# Stepwise redesign of a nanobody against an acyl-CoA thioesterase

Target, medium/long-chain acyl-CoA thioesterase YigI from Halodesulfovibrio (possibly one domain of it): MKDIHHELIDFIESGSPFHRFLNIQVIDAKPGFIKLRLPYKEQFGGNMERGILHGGISSMFVDIVAASTLWTHLGPEDKTATIDLRVDYQRPAMLEDLIGEGEVRMLGNSIANVHVRLYSASTPDTVQAEGRAVFHIKRKK

Starting binder, a nanobody: EVQLVESGGGLVQAGESLRLSCAASGSTLSDIPAGWYRQPPGKQREGVAAILISGSTNYAESVKGRFAISKANAKNTVYLQMNSLRPEDTAVYYCKVNDGGNRYWGQGTQVTVSS

Folding the sequences together gives this model.
């Protein structure tokens, strides 16, 4: 596998106004793999009495992690579009930083499949949601 | 406010080594990724090396095996060790961090490698 391009972190963290708003942090990246942190904001709360995040935060973060994972294989002029995104919620996400790990499961010329797992930063062994995403890729020659 | 101060540049002969330092204030380097960029004379700024929060590193192909990025978290400083320097490495070198969704750059330090 090729190394990731060295400007990828900047692209993921700061290339989108939405990612800047969320303060997305890249913890680790390798070809076909990414680990991101979504720092907690109180606006992400869902059920504050039970101390859990809004479920929409999990699905949004799955999407970000999946797309970012694919970009570990792509150049800056390539284009992608999400074809399908599925999120399986398994446990509540706590009111704290959310960690997402993405892994490319299949990479073709124009189609890719990425798997994502989410967990709270304090409990890395407890998966809170899993995601699967399918992307169309248009590569720049 | 985040401030980055580069140091360690200078004039050296081809084959020699330099170590650049970037001292950060207003930001905690252990919690954020950092990188080194350079701008050769008459060219656009290009990425050189990055170090992730995990400690994982990656490099531009042109510097692999010669340059090493590292952090000293106790000193809140990121380094670029540059070995086996070539005239093509002549550039202004910039430290960059991403913190809070914003990019912060140092003022740059000149590295000149004569043949």
């Amino acid at each position: 596998m090729k190394d990731i391009h060295h400007e990828l972190i900047d692209f993921i963290e700061s290339g989108s106004p939405f990612h800047r708003f969320l303060n997305i942090q890249v913890i680790d990246a390798k070809p076909g793999f990414i680990k991101l942190r979504l720092p907690y904001k109180e606006q992400f709360g869902g059920n504050m009495e039970r101390g859990i995040l809004h479920g929409g935060i999990s699905s949004m973060f799955v999407d970000i992690v999946a797309a970012s994972t694919l970009w570990t294989h792509l150049g800056p002029e390539d284009k992608t579009a999400t074809i399908d995104l599925r999120v399986d919620y398994q446990r509540p996400a706590m009111l704290e930083d959310l960690i997402g790990e993405g892994e490319v499961r299949m990479l073709g010329n124009s189609i890719a499949n990425v798997h994502v797992r989410l967990y709270s930063a304090s409990t890395p062994d407890t998966v809170q949601a899993e995601g699967r995403a399918v992307f169309h890729i248009k590569r720049k020659k | 406010e985040v401030q980055l101060v580069e140091s360690g540049g200078g004039l050296v002969q081809a084959g020699e080594s330099l170590r650049l330092s970037c001292a950060a204030s207003g930001s905690t380097l252990s919690d954020i990724p950092a990188g080194w960029y350079r701008q050769p004379p008459g060219k656009q700024r290009e990425g050189v090396a990055a170090i992730l929060i995990s400690g994982s590193t990656n490099y531009a192909e042109s510097v692999k095996g010669r340059f090493a990025i590292s952090k000293a978290n106790a000193k809140n400083t990121v380094y670029l060790q540059m070995n086996s320097l070539r005239p093509e490495d002549t550039a202004v070198y910039y430290c960059k961090v991403n913190d809070g969704g914003n990019r912060y750059w140092g003022q740059g330090t000149q590295v000149t490698v004569s043949s």

Residues are numbered sequentially along each chain as shown, so the nanobody positions do not follow an antibody numbering scheme. Enzymes of this family cleave the thioester bond of acyl-CoA molecules.

No binding measurements support what follows: the structures and the outcomes are all computed.

In the starting model, the nanobody sat on a target surface built from an N-terminal loop and helix, the loop after that helix, and a neighbouring strand. This surface was rich in acidic residues, with D3, E7, D10, E13 and D28 interspersed with the hydrophobic I4, I9 and I27. CDR2 ran along the strand: L52 and I53 supplied hydrophobic contacts, while S54 and S56 hydrogen-bonded to target D28. CDR3 faced the helix, where binder K96 and R103 both formed salt bridges with target D10. P33 in CDR1 lay against target I9 and E13, and framework K64 paired with target D3.

Each step below tested one or two replacements on the working design, meaning the best version reached by then.

## 1. S56P

Replacing serine with proline at position 56, in CDR2, made the modelled interface deteriorate. S56 had hydrogen-bonded to target D28. No reliable placement emerged for P56, so its contacts cannot be read. Proline's side chain has no polar group, which probably cost the bond to D28. The working design was kept.

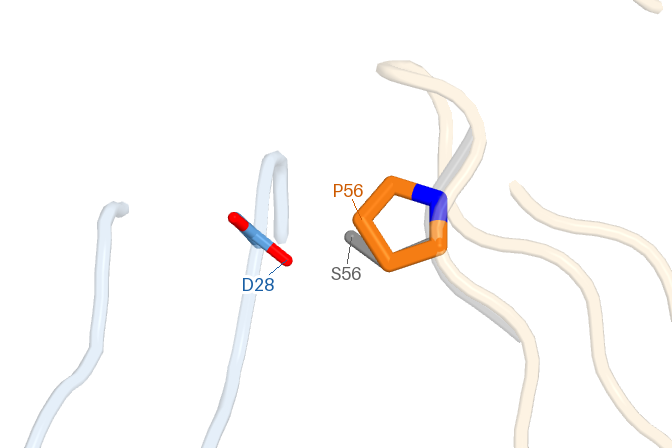
Close-up of S56P near target D28, with the old side chain in gray, the new one in orange and the target in blue; the variant is laid onto the earlier design's pose. Only one of the repeated predictions is pictured each time, with dashes for its possible hydrogen bonds; a bond that most other predictions lack is treated as absent in the text.

## 2. L52R

At position 52, also in CDR2, arginine took the place of leucine, and the modelled interface became worse. L52 had nestled against target I9, D28 and A29. The model gave no trustworthy position for R52. A likely reason is that a charged side chain suits the largely hydrophobic surroundings of I9 and A29 poorly, even with D28 close by. L52 stayed.

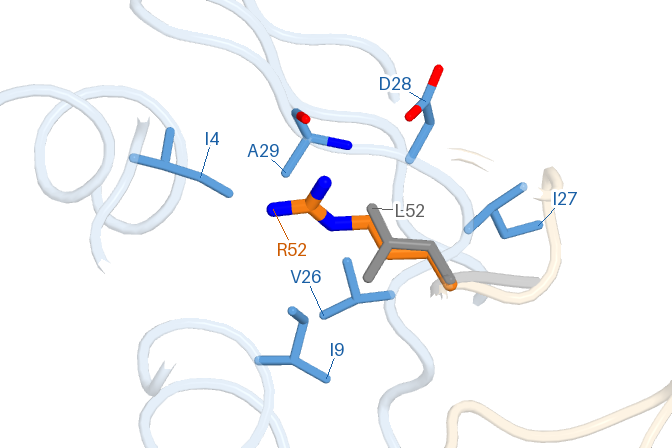
Close-up of L52R among target residues I4, I9, V26, I27, D28 and A29, with the variant laid onto the earlier design's pose.

## 3. S54G

This replacement removed the side chain of S54, in the middle of CDR2. The modelled interface deteriorated. S54 had been bonded to target I27 backbone to backbone, while its side chain hydrogen-bonded to the I27 backbone and to D28. The variant's pose was too uncertain to show what survived. Glycine has no hydroxyl, so the side-chain bonds could not be made, which plausibly explains the loss. The working design did not change.

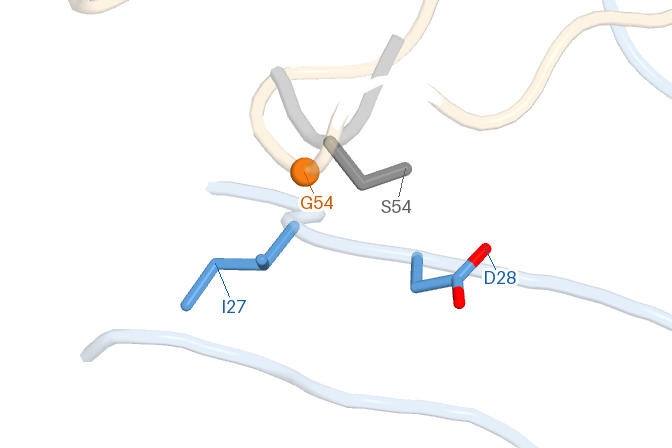
Close-up of S54G beside target I27 and D28.

## 4. K96H

In CDR3, histidine replaced lysine at position 96, to the detriment of the modelled interface. K96 had formed a salt bridge with target D10; the contacts of H96 could not be resolved with confidence. Histidine is often uncharged near neutral pH, so weaker charge pairing with D10 is a reasonable inference. Lysine was retained.

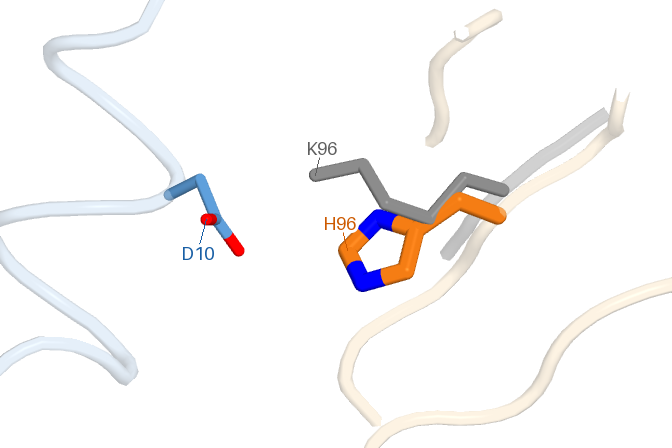
Close-up of K96H facing target D10.

## 5. I53L + S56N

Two neighbouring CDR2 positions changed together here, and the modelled interface was worse for it. I53 had rested against target I27, and S56 had hydrogen-bonded to D28. Neither new side chain could be placed reliably. Both replacements were conservative, one hydrophobic for another and one polar for another, so the contacts do not explain the decline, nor do they show which change caused it. Neither was carried forward.

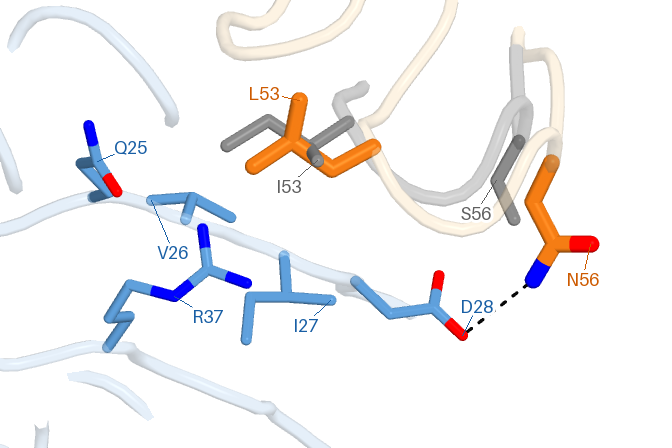
Close-up of I53L and S56N near target Q25, V26, I27, D28 and R37.

## 6. I32V + N58H

This pair joined a CDR1 replacement, I32V, to a CDR2 replacement, N58H. The modelled interface improved, and both changes entered the working design. Neither I32 nor V32 had a lasting contact with the target. N58 had lain against target I4 and H6; H58 kept those contacts and added a hydrogen bond to D3, while binder A60 now touched H6. The larger, aromatic histidine may have filled this spot better, but the two replacements were never tested apart, so the gain belongs to the pair.

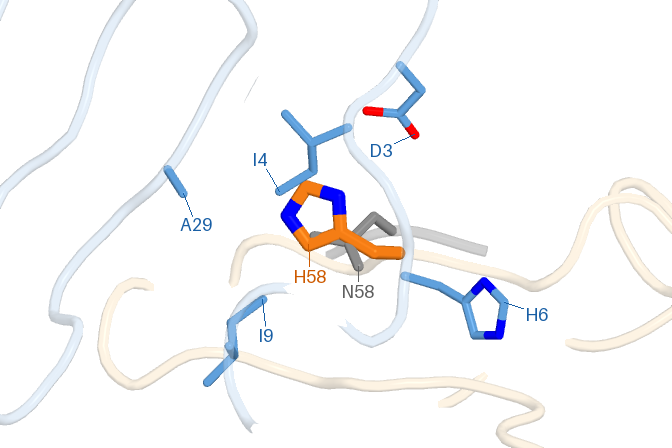
Close-up of N58H among target residues D3, I4, H6, I9 and A29.

## 7. R103Y

Tyrosine replaced arginine at position 103, near the end of CDR3, and the modelled interface deteriorated sharply. R103 had formed a salt bridge with target D10 and lain against S14. The tyrosine variant had no dependable pose. Tyrosine is normally uncharged, so it could not replace the salt bridge, a probable cause of the large loss. R103 remained.

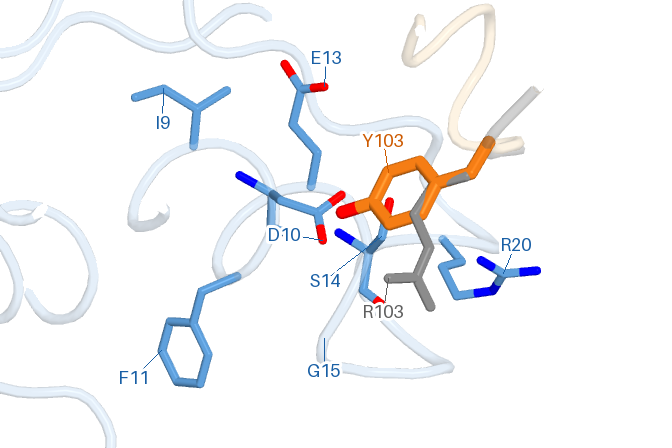
Close-up of R103Y near target I9, D10, F11, E13, S14, G15 and R20, with the variant laid onto the earlier design's pose.

## 8. G101R

Here a long, charged arginine replaced glycine at position 101 in CDR3. The modelled interface was essentially unchanged in quality, although the binder shifted on the target. G101 had made only marginal contact with target R20 and N23, whereas R101 reached the backbone of Y40 with a hydrogen bond. Binder Y37 gained a hydrogen bond to D10 and contact with H6. In exchange, P33 moved from I9 and E13 to Q25, and G47 lost its backbone bond to H6. These gains and losses may have roughly offset one another. The replacement was not adopted.

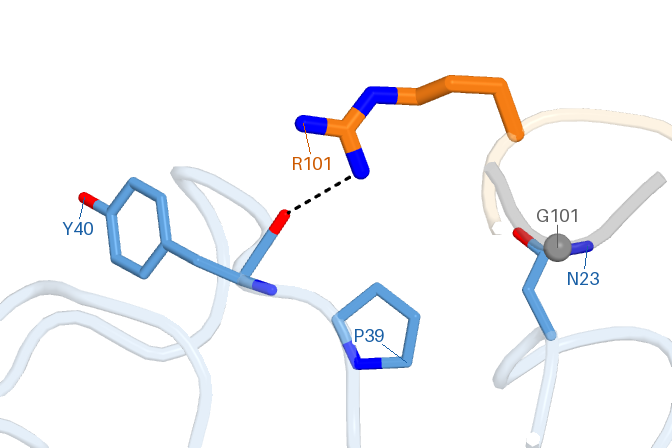
Close-up of G101R near target N23, P39 and Y40, with the old binder laid onto the new pose.

## 9. P33A

In CDR1, alanine replaced proline at position 33. The modelled interface improved by a wide margin, and A33 joined the working design. This was not because A33 itself touched more: P33 had lain against target I9 and E13, while A33 only grazed them. The additions came from neighbours, with a backbone hydrogen bond from binder D31 to Q25 and contact between N98 and E13. H58 lost its contact with H6. The smaller side chain may have let the surrounding loops settle closer, but the listed contacts alone do not account for so large a gain.

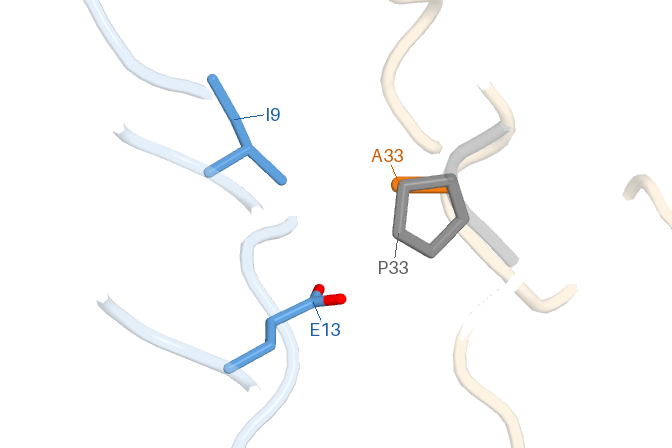
Close-up of P33A beside target I9 and E13.

## 10. S54G

The glycine replacement at position 54 was tried again, now on the updated working design. Once more the modelled interface deteriorated. This time the contacts could be read: G54 kept the backbone-to-backbone bond with target I27, but the side-chain hydrogen bonds to the I27 backbone and to D28 were gone. That fits the idea that the serine hydroxyl contributed something the backbone alone could not. S54 was kept.

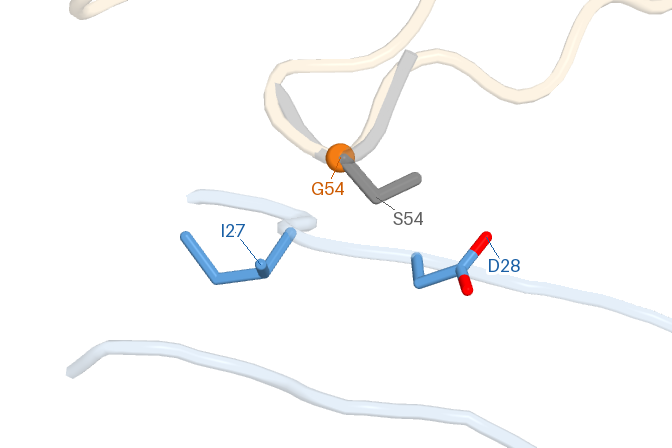
Close-up of S54G with target I27 and D28, on the updated design.

## 11. L52I + R103Y

A CDR2 replacement, L52I, was combined with R103Y in CDR3, and the modelled interface came out worse. I52 touched the same target residues as L52 had: I9, D28 and A29. Y103 stayed against S14 and hydrogen-bonded to its backbone, but the salt bridge to D10 was lost. Binder Y37 gained a hydrogen bond to D10, and H58 exchanged its bond to the A29 backbone for contact with H6. N98 no longer touched E13. The missing charge pair is the likelier culprit, though L52I was not tested alone. Neither change was kept.

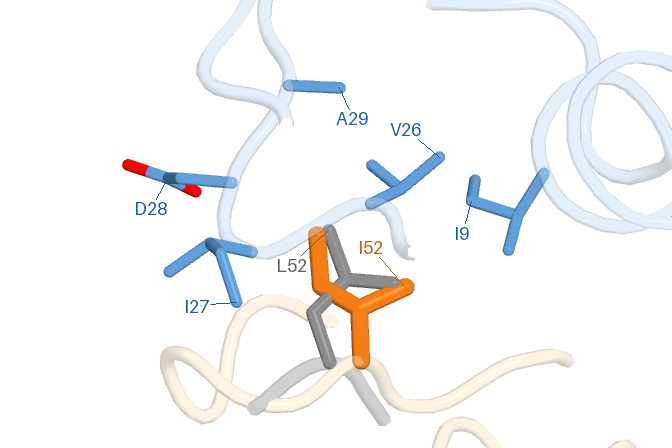
Close-up of L52I among target residues I9, V26, I27, D28 and A29.

## 12. T28N

Asparagine replaced threonine at position 28, at the CDR1 end of the binder. The modelled interface held level. Neither side chain had a lasting contact with the target, and the one recorded difference was lost contact between binder N98 and target E13. A swap of one polar residue for another away from the target would be expected to matter little. The working design stood.

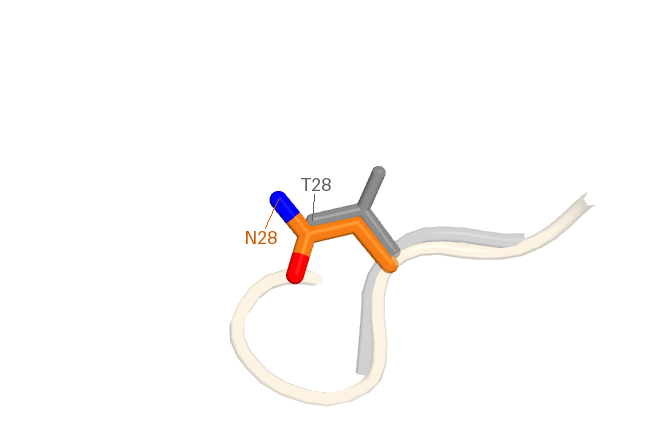
Close-up of T28N, where no target residue is close enough to be drawn.

## 13. K96L + G100Y

Two CDR3 positions were replaced at once, and the modelled interface deteriorated severely. K96 had formed its salt bridge with target D10; L96 scarcely reached that residue. G100 had made a backbone hydrogen bond to N23, whereas Y100 lay against N23 instead. The neighbouring G101 also lost its backbone bond to N23. Elsewhere, binder A50 and H58 gained contact with H6 and H5 respectively. Leucine cannot pair with an acid, which probably contributed, but the share due to each replacement is unknown. Both were dropped.

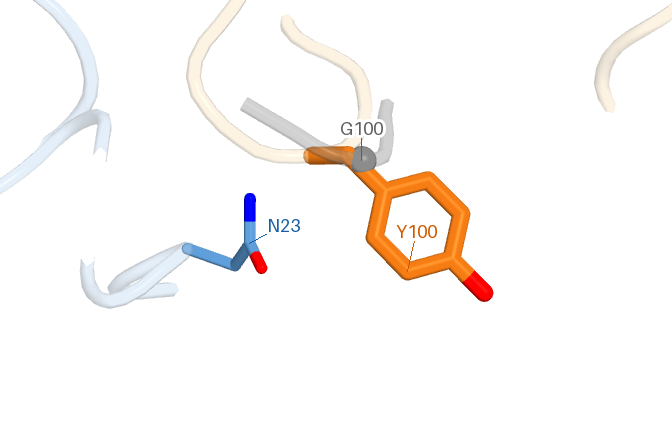
Close-up of G100Y beside target N23.

## 14. S56R

Position 56 in CDR2 was revisited, this time with arginine. The modelled interface improved, and R56 was carried forward. Where S56 had a hydrogen bond to target D28, R56 formed a salt bridge with it, hydrogen-bonded to the A29 backbone and lay along K30. H58 also regained contact with H6. The opposite charges of R56 and D28 offer a sensible explanation, with the nearby like charge of K30 as a possible drawback.

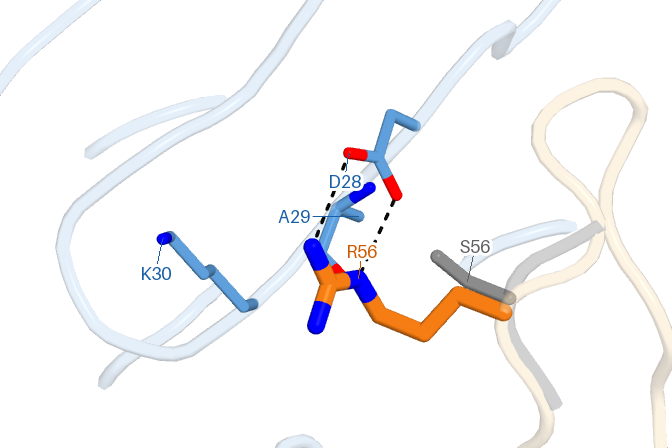
Close-up of S56R with target D28, A29 and K30.

## 15. G101T

Threonine replaced glycine at position 101, and the modelled interface became much worse. G101 had made a backbone hydrogen bond to target N23. No confident arrangement was found for T101, so the fate of that bond is unknown. Size alone is not a satisfying explanation, since the larger arginine had held level at this position on an earlier design. Glycine stayed.

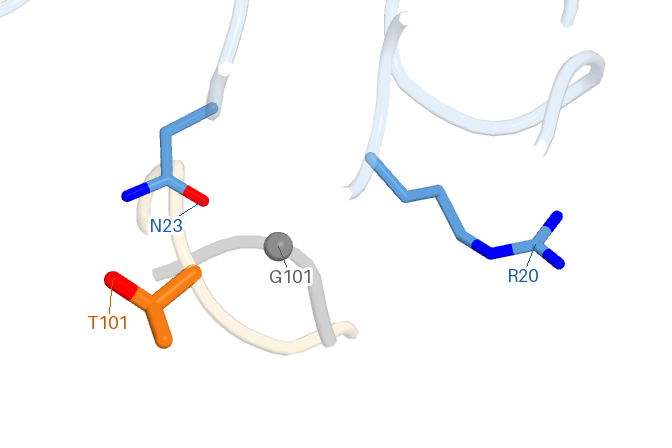
Close-up of G101T near target R20 and N23, with the variant laid onto the earlier design's pose.

## 16. S54K

Lysine replaced the small serine at position 54, and the modelled interface suffered a large deterioration. S54 had combined its backbone bond to target I27 with side-chain hydrogen bonds to the I27 backbone and D28. K54 could not be placed with confidence. Its positive charge might have seemed suited to D28, but the much longer side chain probably fitted poorly in a space that serine filled closely. S54 was retained.

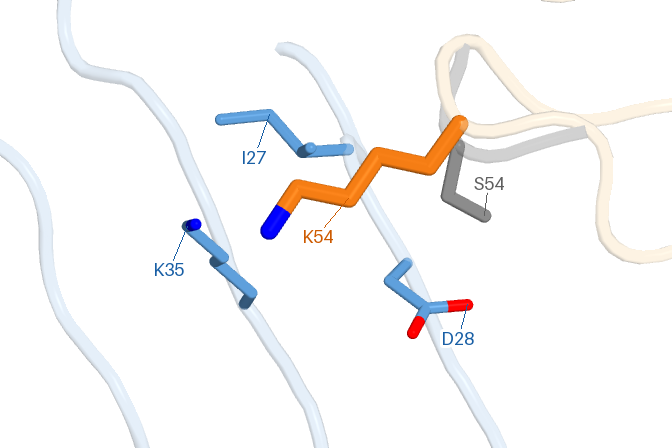
Close-up of S54K near target I27, D28 and K35, with the variant laid onto the earlier design's pose.

## 17. Y59E

At position 59, at the end of CDR2, glutamate replaced tyrosine. The modelled interface was about as good as before. Y59 had only brushed target D3 and H6, and E59 only brushed H6. With so little contact at stake, a small effect is unsurprising. The replacement was not adopted.

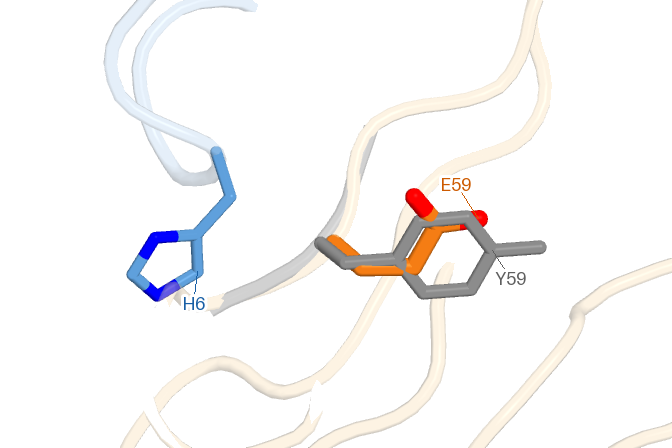
Close-up of Y59E beside target H6.

## The final design and what this target wants

The best design overall was the one reached at step 14, carrying I32V, N58H, P33A and S56R. Its modelled interface was far better than that of the start, and its predicted pose was confident.

Final binder: EVQLVESGGGLVQAGESLRLSCAASGSTLSDVAAGWYRQPPGKQREGVAAILISGRTHYAESVKGRFAISKANAKNTVYLQMNSLRPEDTAVYYCKVNDGGNRYWGQGTQVTVSS

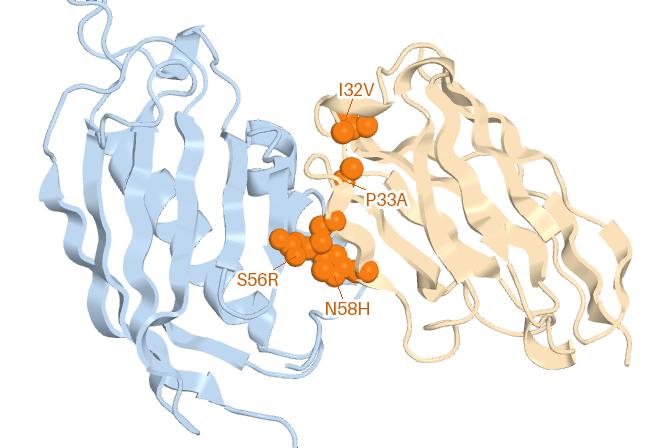
The whole final complex, with the target in pale blue, the binder in pale orange and the side chains that differ from the start as orange spheres.

The predictions favor a binder that answers this target's acidic patches with well-placed positive charge. In CDR3, K96 and R103 both paired with target D10. Histidine at 96 did worse, as did tyrosine at 103 both times it was tried; leucine at 96 also failed, though alongside G100Y. In CDR2, arginine at 56 paired with D28 and outdid serine, while proline there was worse. K64 paired with D3 throughout but was never varied.

Positive charge was not welcome everywhere. Position 52 favored a hydrophobic side chain against I9 and A29, and arginine there was worse. Position 54 favored serine, small and able to hydrogen-bond: glycine lost the side-chain bonds, and lysine was much worse. I53 lay against I27, but its only replacement came paired with S56N, so its importance remains open.

Position 33 favored alanine over proline. Histidine at 58 looked useful for reaching D3, I4 and H6, although it arrived together with I32V. Glycine at 101 was the safest choice: threonine was much worse and arginine merely equal. Positions 28 and 59 tolerated the single replacement tried at each, so they seem to offer less leverage.

The modelling therefore advises keeping the charge pairs with D10 and D28, the hydrophobic contact at 52 and the compact serine at 54, and avoiding changes that give these up.